A phenylalanine sits in the middle of the helical surface that this minibinder covers, with small alanine and glycine neighbors that leave room around its ring. The target is a bacterial metalloregulator, a transcription factor of the ArsR/SmtB family. All the structures and binding effects described here are predicted by computation, and none has been measured.

Target sequence: MDIDEGHGSRNADKGKASPIAGELEREDVVRRTAELFGVLSDPTRLKIINVLSRAELCVGDIAKTVGASDSAVSHQLRVLRNMKVVEHRREGKMALYSLRDKHIKRILEQGLGHVQE

Starting binder, 76 residues: SNLNIEIILILRPLLELAEEVLEQARELVRREPTDDRKKLLKQVEKLYDKMAKGYDKFAEENPDADEAADAAAKSQ

The binder's first helix runs from target K47, N50 and R54, past the greasy L46, L108 and L112, across that phenylalanine, F37, and on toward the acidic E23 and E27. Its second helix lies alongside, touching target V30, A34 and P43, among others. Each mutant carries a single swap in the binder and is compared with the reference, the best design so far, which is initially the starting binder.

## Mutant 1: position 47

The swap is L to F at position 47, where the second helix rests against target A34. Predicted affinity is about the same, so the reference stands. The ring reaches target F37 and G38 as well as A34, and binder K50 meets target S41, but binder I10 loses target L46. These gains and losses may offset each other.

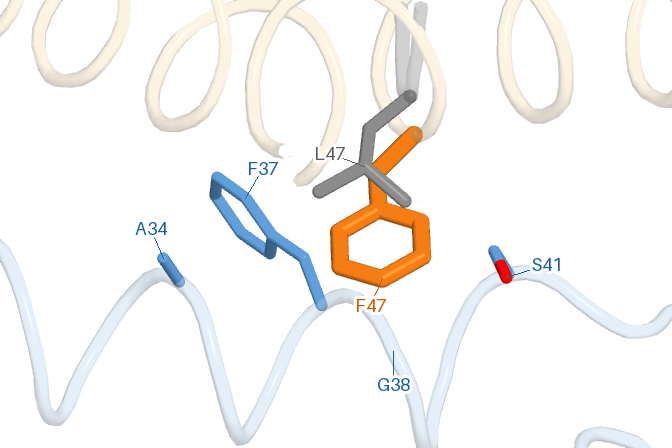
L to F at position 47 beside target A34, F37, G38 and S41, with the old side chain gray, the new one orange and target residues blue. Dashes in these pictures mark polar contacts in a single prediction; the description keeps to bonds found in a majority of the models.

## Mutant 2: position 37

Binder R37, in the second helix, forms salt bridges with target E23 and E27. Swapping R to H at position 37 leaves predicted affinity essentially unchanged, and arginine stays. Histidine hydrogen-bonds to E27, while binder Q24 gains a hydrogen bond to target R26. Polar contacts can apparently stand in for the salt bridges.

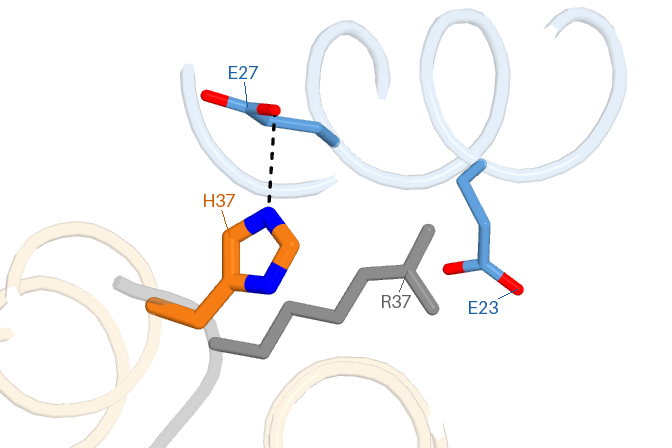
R to H at position 37, with target E23 and E27.

## Mutant 3: position 18

Here the swap is A to M at position 18, a first-helix alanine that leans on target F37. Predicted affinity is higher, and this mutant becomes the reference. Methionine also lies against F37, and binder L14 picks up contact with the ring as binder V21 loses it. A long, flexible, sulfur-containing side chain probably covers an aromatic ring better than a lone methyl group can.

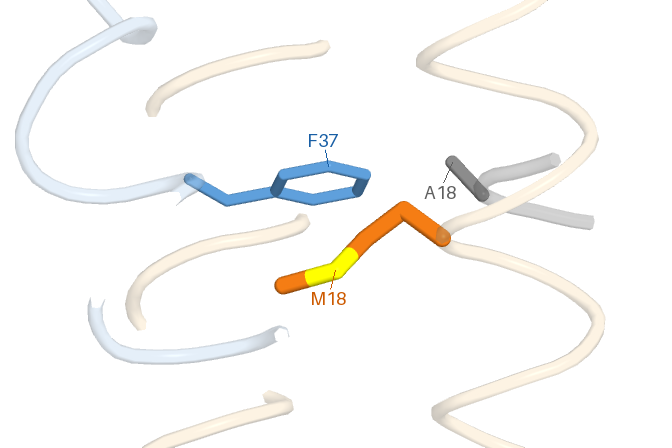
A to M at position 18, with target F37.

## Mutant 4: position 31

Binder R31, at the end of the first helix, pairs with target E23 but also sits near the positive target R26. With R to Q at position 31, predicted affinity holds steady and the reference is retained. Glutamine only grazes R26, while binder L28 settles against R26 and binder R37 against target E27. Removing the charge removes both an attraction and a repulsion, which may cancel.

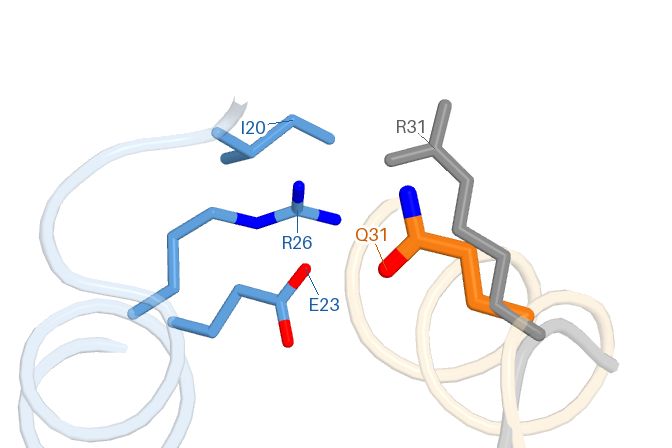
R to Q at position 31, with target I20, E23 and R26.

## Mutant 5: position 54

This mutant has G to A at position 54, where the second helix just brushes target P43. No real change in predicted affinity follows, so glycine remains. Alanine makes only glancing contact with target S41. Binder M51 gains target F37, and binder R37 and L40 close in on target E27, without evident benefit.

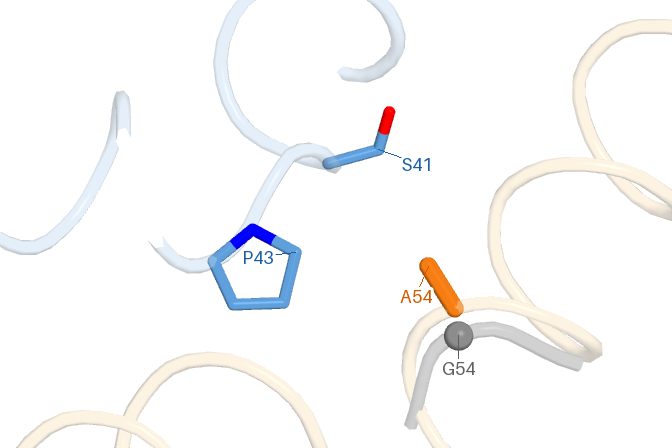
G to A at position 54, with target S41 and P43.

## Mutant 6: position 32

Binder E32 lies in the loop between the helices, near the similarly charged target E23. After swapping E to N at position 32, predicted affinity is much as before, and the swap is dropped. Asparagine has no lasting contact with the target. Repulsion from an exposed loop probably costs little, leaving little to recover.

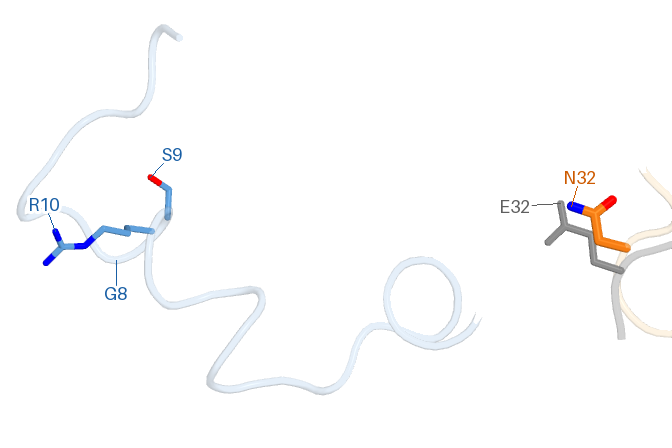
E to N at position 32, with target G8, S9 and R10.

## Mutant 7: position 37

The swap R to E at position 37 replaces the arginine that bridges target E23 and E27. Predicted affinity is far lower, and the reference keeps its arginine. The new glutamate puts negative charge beside both acids. Elsewhere, binder L3 loses target V51 and binder L28 gains target R26. Because histidine is tolerated here, repulsion is a likelier cause than the missing salt bridges alone.

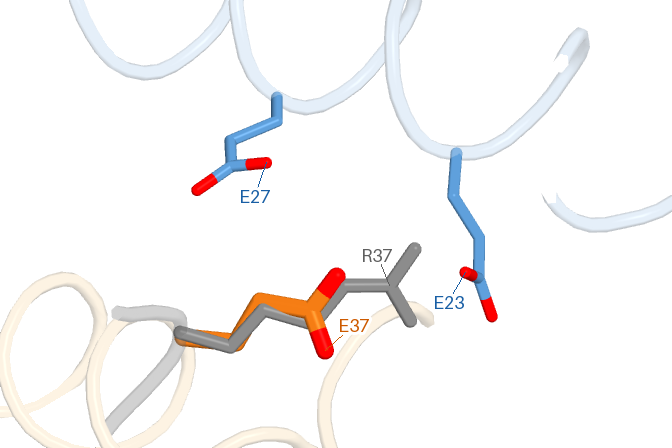
R to E at position 37, with target E23 and E27.

## Mutant 8: position 32

Next is E to K at position 32, replacing the loop glutamate near target E23. The mutant matches the reference in predicted affinity and is set aside. Lysine scarcely reaches E23, although binder L11, V21 and R37 gain contact with target S41, A34 and E27, respectively. An opposite charge presumably helps little unless it is held close to its partner.

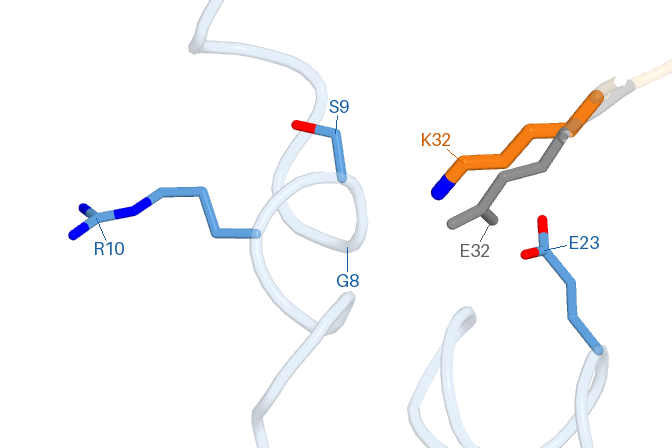
E to K at position 32, with target G8, S9, R10 and E23.

## Mutant 9: position 47

In the current reference, binder L47 touches target A34 and G38. Swapping L to I at position 47 gives higher predicted affinity, and isoleucine is carried forward. It keeps A34 and trades G38 for target E35. Binder L28 also gains target R26, and binder R37 and L40 press against target E27. Since the larger phenylalanine brings no gain, shape may matter more than bulk: isoleucine branches nearer the backbone and may seat the helix better.

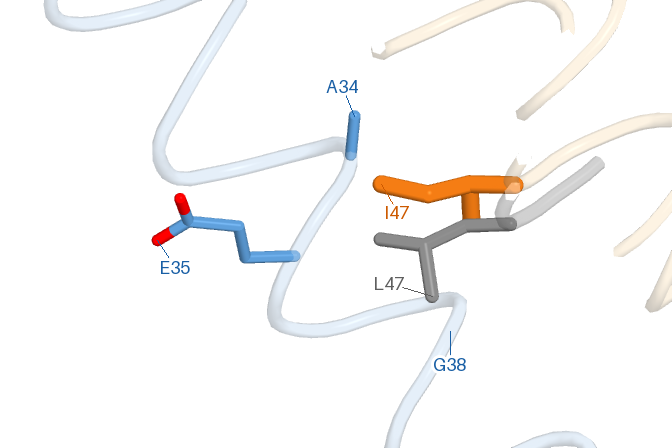
L to I at position 47, with target A34, E35 and G38.

## Mutant 10: position 13

The swap is P to H at position 13, a proline within the first helix that hardly contacts target G111. Predicted affinity is far higher, making this the new reference. Histidine lies against target I107, Q110 and G111 and hydrogen-bonds to Q110, while binder L9 gains target L112. The ring probably fills an underused surface. Removing proline may also steady the helix by restoring a backbone hydrogen bond, and this mutant cannot separate the two effects.

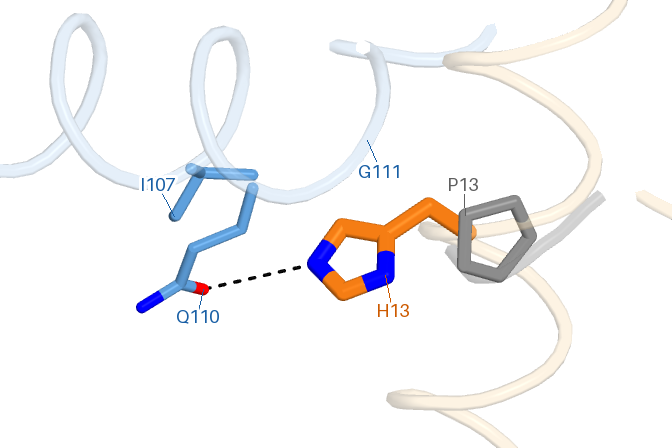
P to H at position 13, with target I107, Q110 and G111.

## Mutant 11: position 25

Binder A25, in the first helix, skims target V30. With A to V at position 25, predicted affinity barely moves, and alanine is kept. Valine also only skims V30, while binder V21 loses target T33 and A34 and binder L28 loses target E27. The added bulk seems to find no pocket to fill.

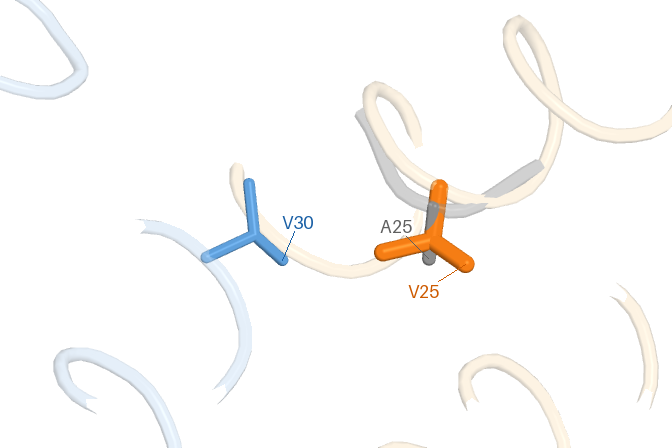
A to V at position 25, with target V30.

## Mutant 12: position 32

This time the loop glutamate near target E23 is swapped E to Y at position 32. Predicted affinity stays level, and so the reference holds. Tyrosine finds no stable partner, though binder R31 regains a salt bridge to E23. With acidic, neutral, basic and aromatic side chains all faring alike, this position appears peripheral.

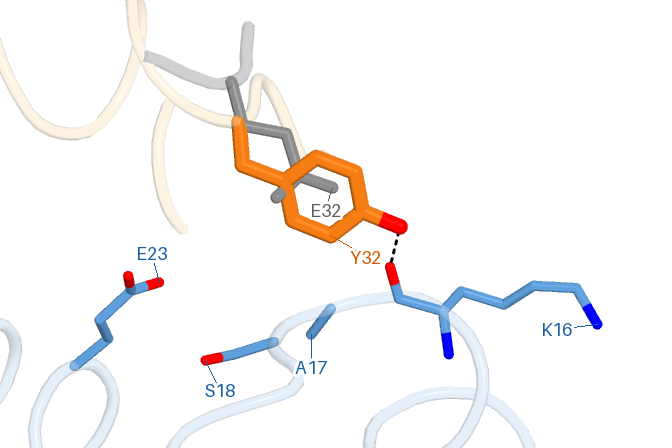
E to Y at position 32, with target K16, A17, S18 and E23.

## Mutant 13: position 10

Binder I10, in the first helix, nestles among target L46, L108 and L112. The swap I to F at position 10 yields lower predicted affinity and is discarded. Phenylalanine keeps those leucines and adds target N50. Binder L3 gains N50 and binder L14 gains target S41 and L46, but binder F58 loses target K47. The rigid ring may fit the hollow poorly and shift the binder, so extra contacts need not mean a better fit.

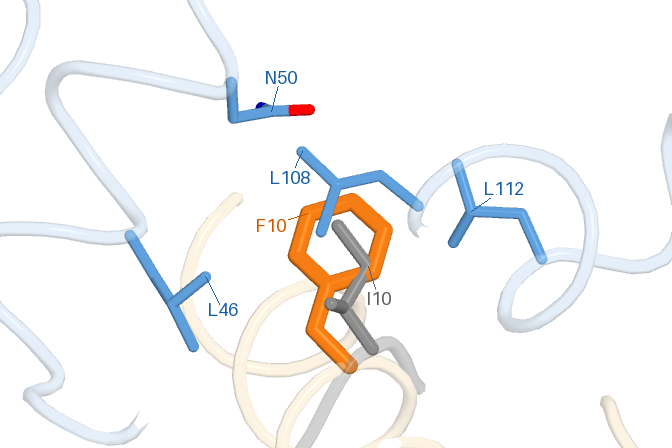
I to F at position 10, with target L46, N50, L108 and L112.

## Mutant 14: position 11

The swap L to T at position 11 replaces a first-helix leucine resting on target S41 and L46. Predicted affinity is comparable, and leucine stays. The shorter threonine retains only a faint touch on L46, which suggests that this position's contacts contribute little.

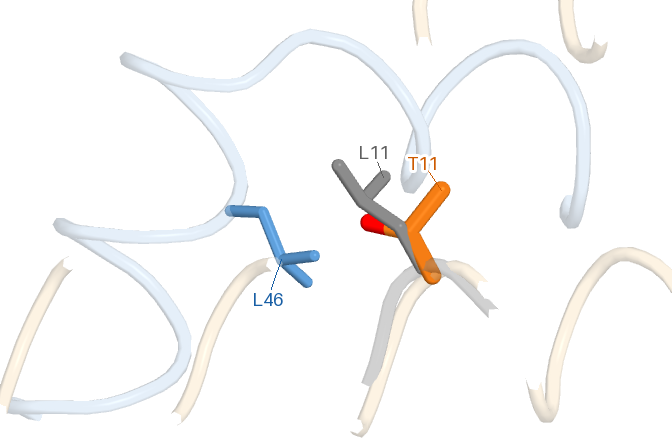
L to T at position 11, with target L46 and the old binder laid onto the new pose.

## Mutant 15: position 44

Binder V44, in the second helix, sits against target A34. For V to F at position 44, predicted affinity comes out lower, and the reference is unchanged. The ring spreads over target V30, R31 and A34, but binder V21, L28 and L40 lose target T33, R26 and E27, respectively. It probably acts as a wedge, lifting its neighbors off the target helix.

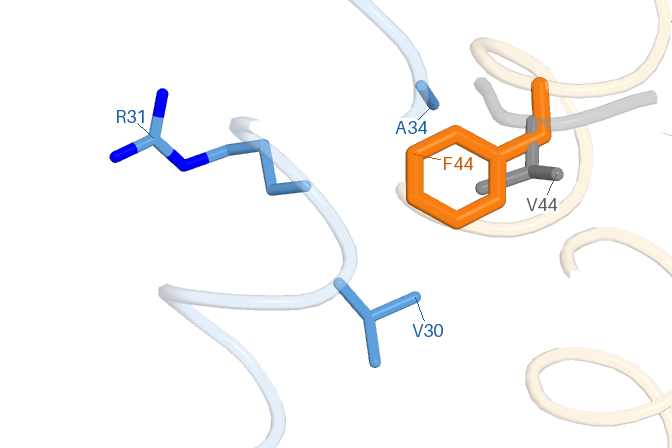
V to F at position 44, with target V30, R31 and A34.

## Mutant 16: position 10

Now the swap is I to D at position 10, replacing the isoleucine that contacts target L46, L108 and L112. Predicted affinity is lower, so isoleucine remains. Aspartate touches L46 and hydrogen-bonds to target N50, but leaves L108 and L112. Binder L9 loses L112 and binder H13 loses its packing against target I107 and Q110, although binder L14 gains target S41 and L46. A short, charged group likely suits this greasy hollow poorly. Taken with the phenylalanine result, this suggests that both shape and hydrophobicity matter here.

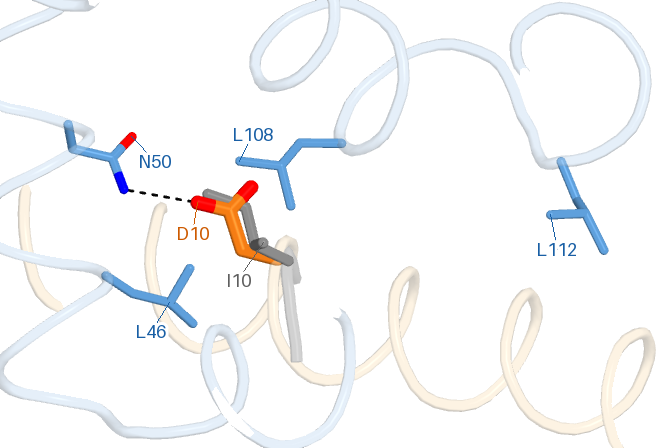
I to D at position 10, with target L46, N50, L108 and L112.

## Mutant 17: position 31

In the current reference, binder R31 lies near the positive target R26. Swapping R to K at position 31 makes no appreciable difference to predicted affinity, and arginine is retained. Lysine holds no consistent target contact. As glutamine is tolerated too, this position probably adds little either way.

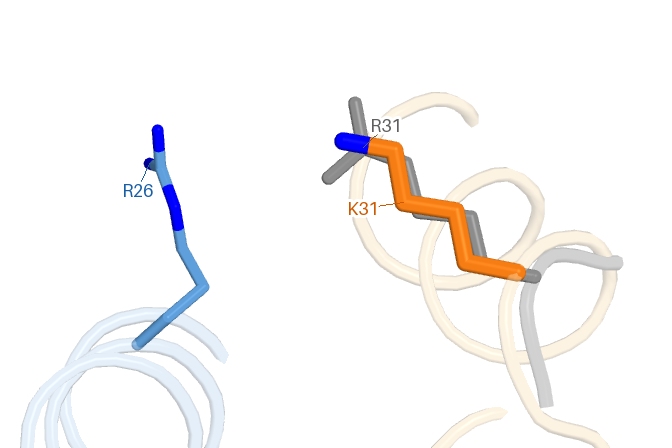
R to K at position 31, with target R26.

## Mutant 18: position 4

The swap N to G at position 4 removes a side chain near the start of the first helix, where the asparagine hydrogen-bonds to target K47. Predicted affinity is about equal, and the swap is not kept. Glycine makes no persistent contact. The lost bond may be worth little because water can readily replace it at the edge of the interface.

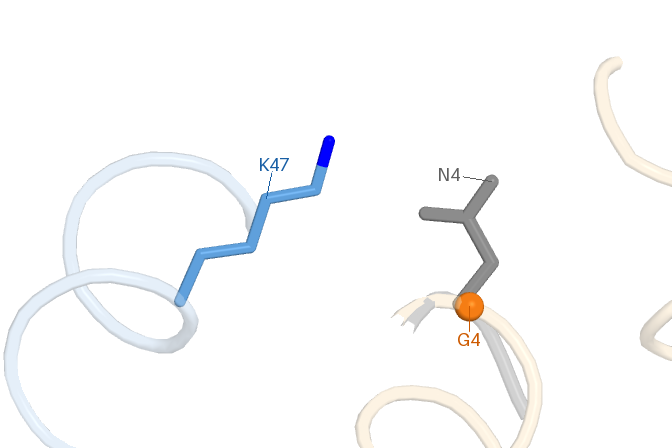
N to G at position 4, with target K47.

## What this target wants from a binder

The best design is mutant 10, which combines A to M at position 18, L to I at position 47 and P to H at position 13. Its predicted affinity is far higher than the starting binder's, and its interface is modelled with confidence.

Final binder: SNLNIEIILILRHLLELMEEVLEQARELVRREPTDDRKKLLKQVEKIYDKMAKGYDKFAEENPDADEAADAAAKSQ

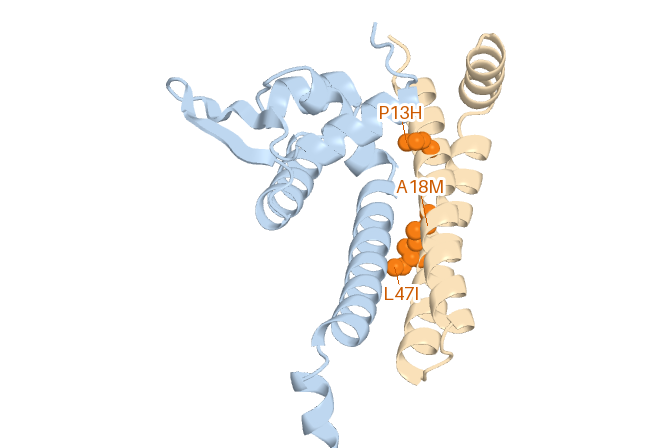
The whole final complex, with the target pale blue, the binder pale orange and the side chains that differ from the start as orange spheres.

The predictions favor a well-fitted hydrophobic strip along the binder's first helix. That means a medium-sized aliphatic residue such as isoleucine at position 10, among target L46, L108 and L112, and methionine at position 18, on target F37. Binder L14, L17, V21 and M51 also surround that ring, though they are not varied here. The largest predicted gain comes from histidine in place of proline at position 13, where it can both pack and hydrogen-bond against target Q110.

On the second helix, the predictions favor compact, branched side chains facing target A34: valine at position 44 and isoleucine at 47. Position 37 does well with arginine or histidine facing target E23 and E27. Binder positions 4, 11, 25, 31, 32 and 54 tolerate the swaps tried, without predicted gain.

Above all, the predictions argue against negative charge at binder position 37. They also disfavor aspartate at position 10, and phenylalanine at 10 or 44, where a larger ring touches more of the target but appears to disturb the fit around it.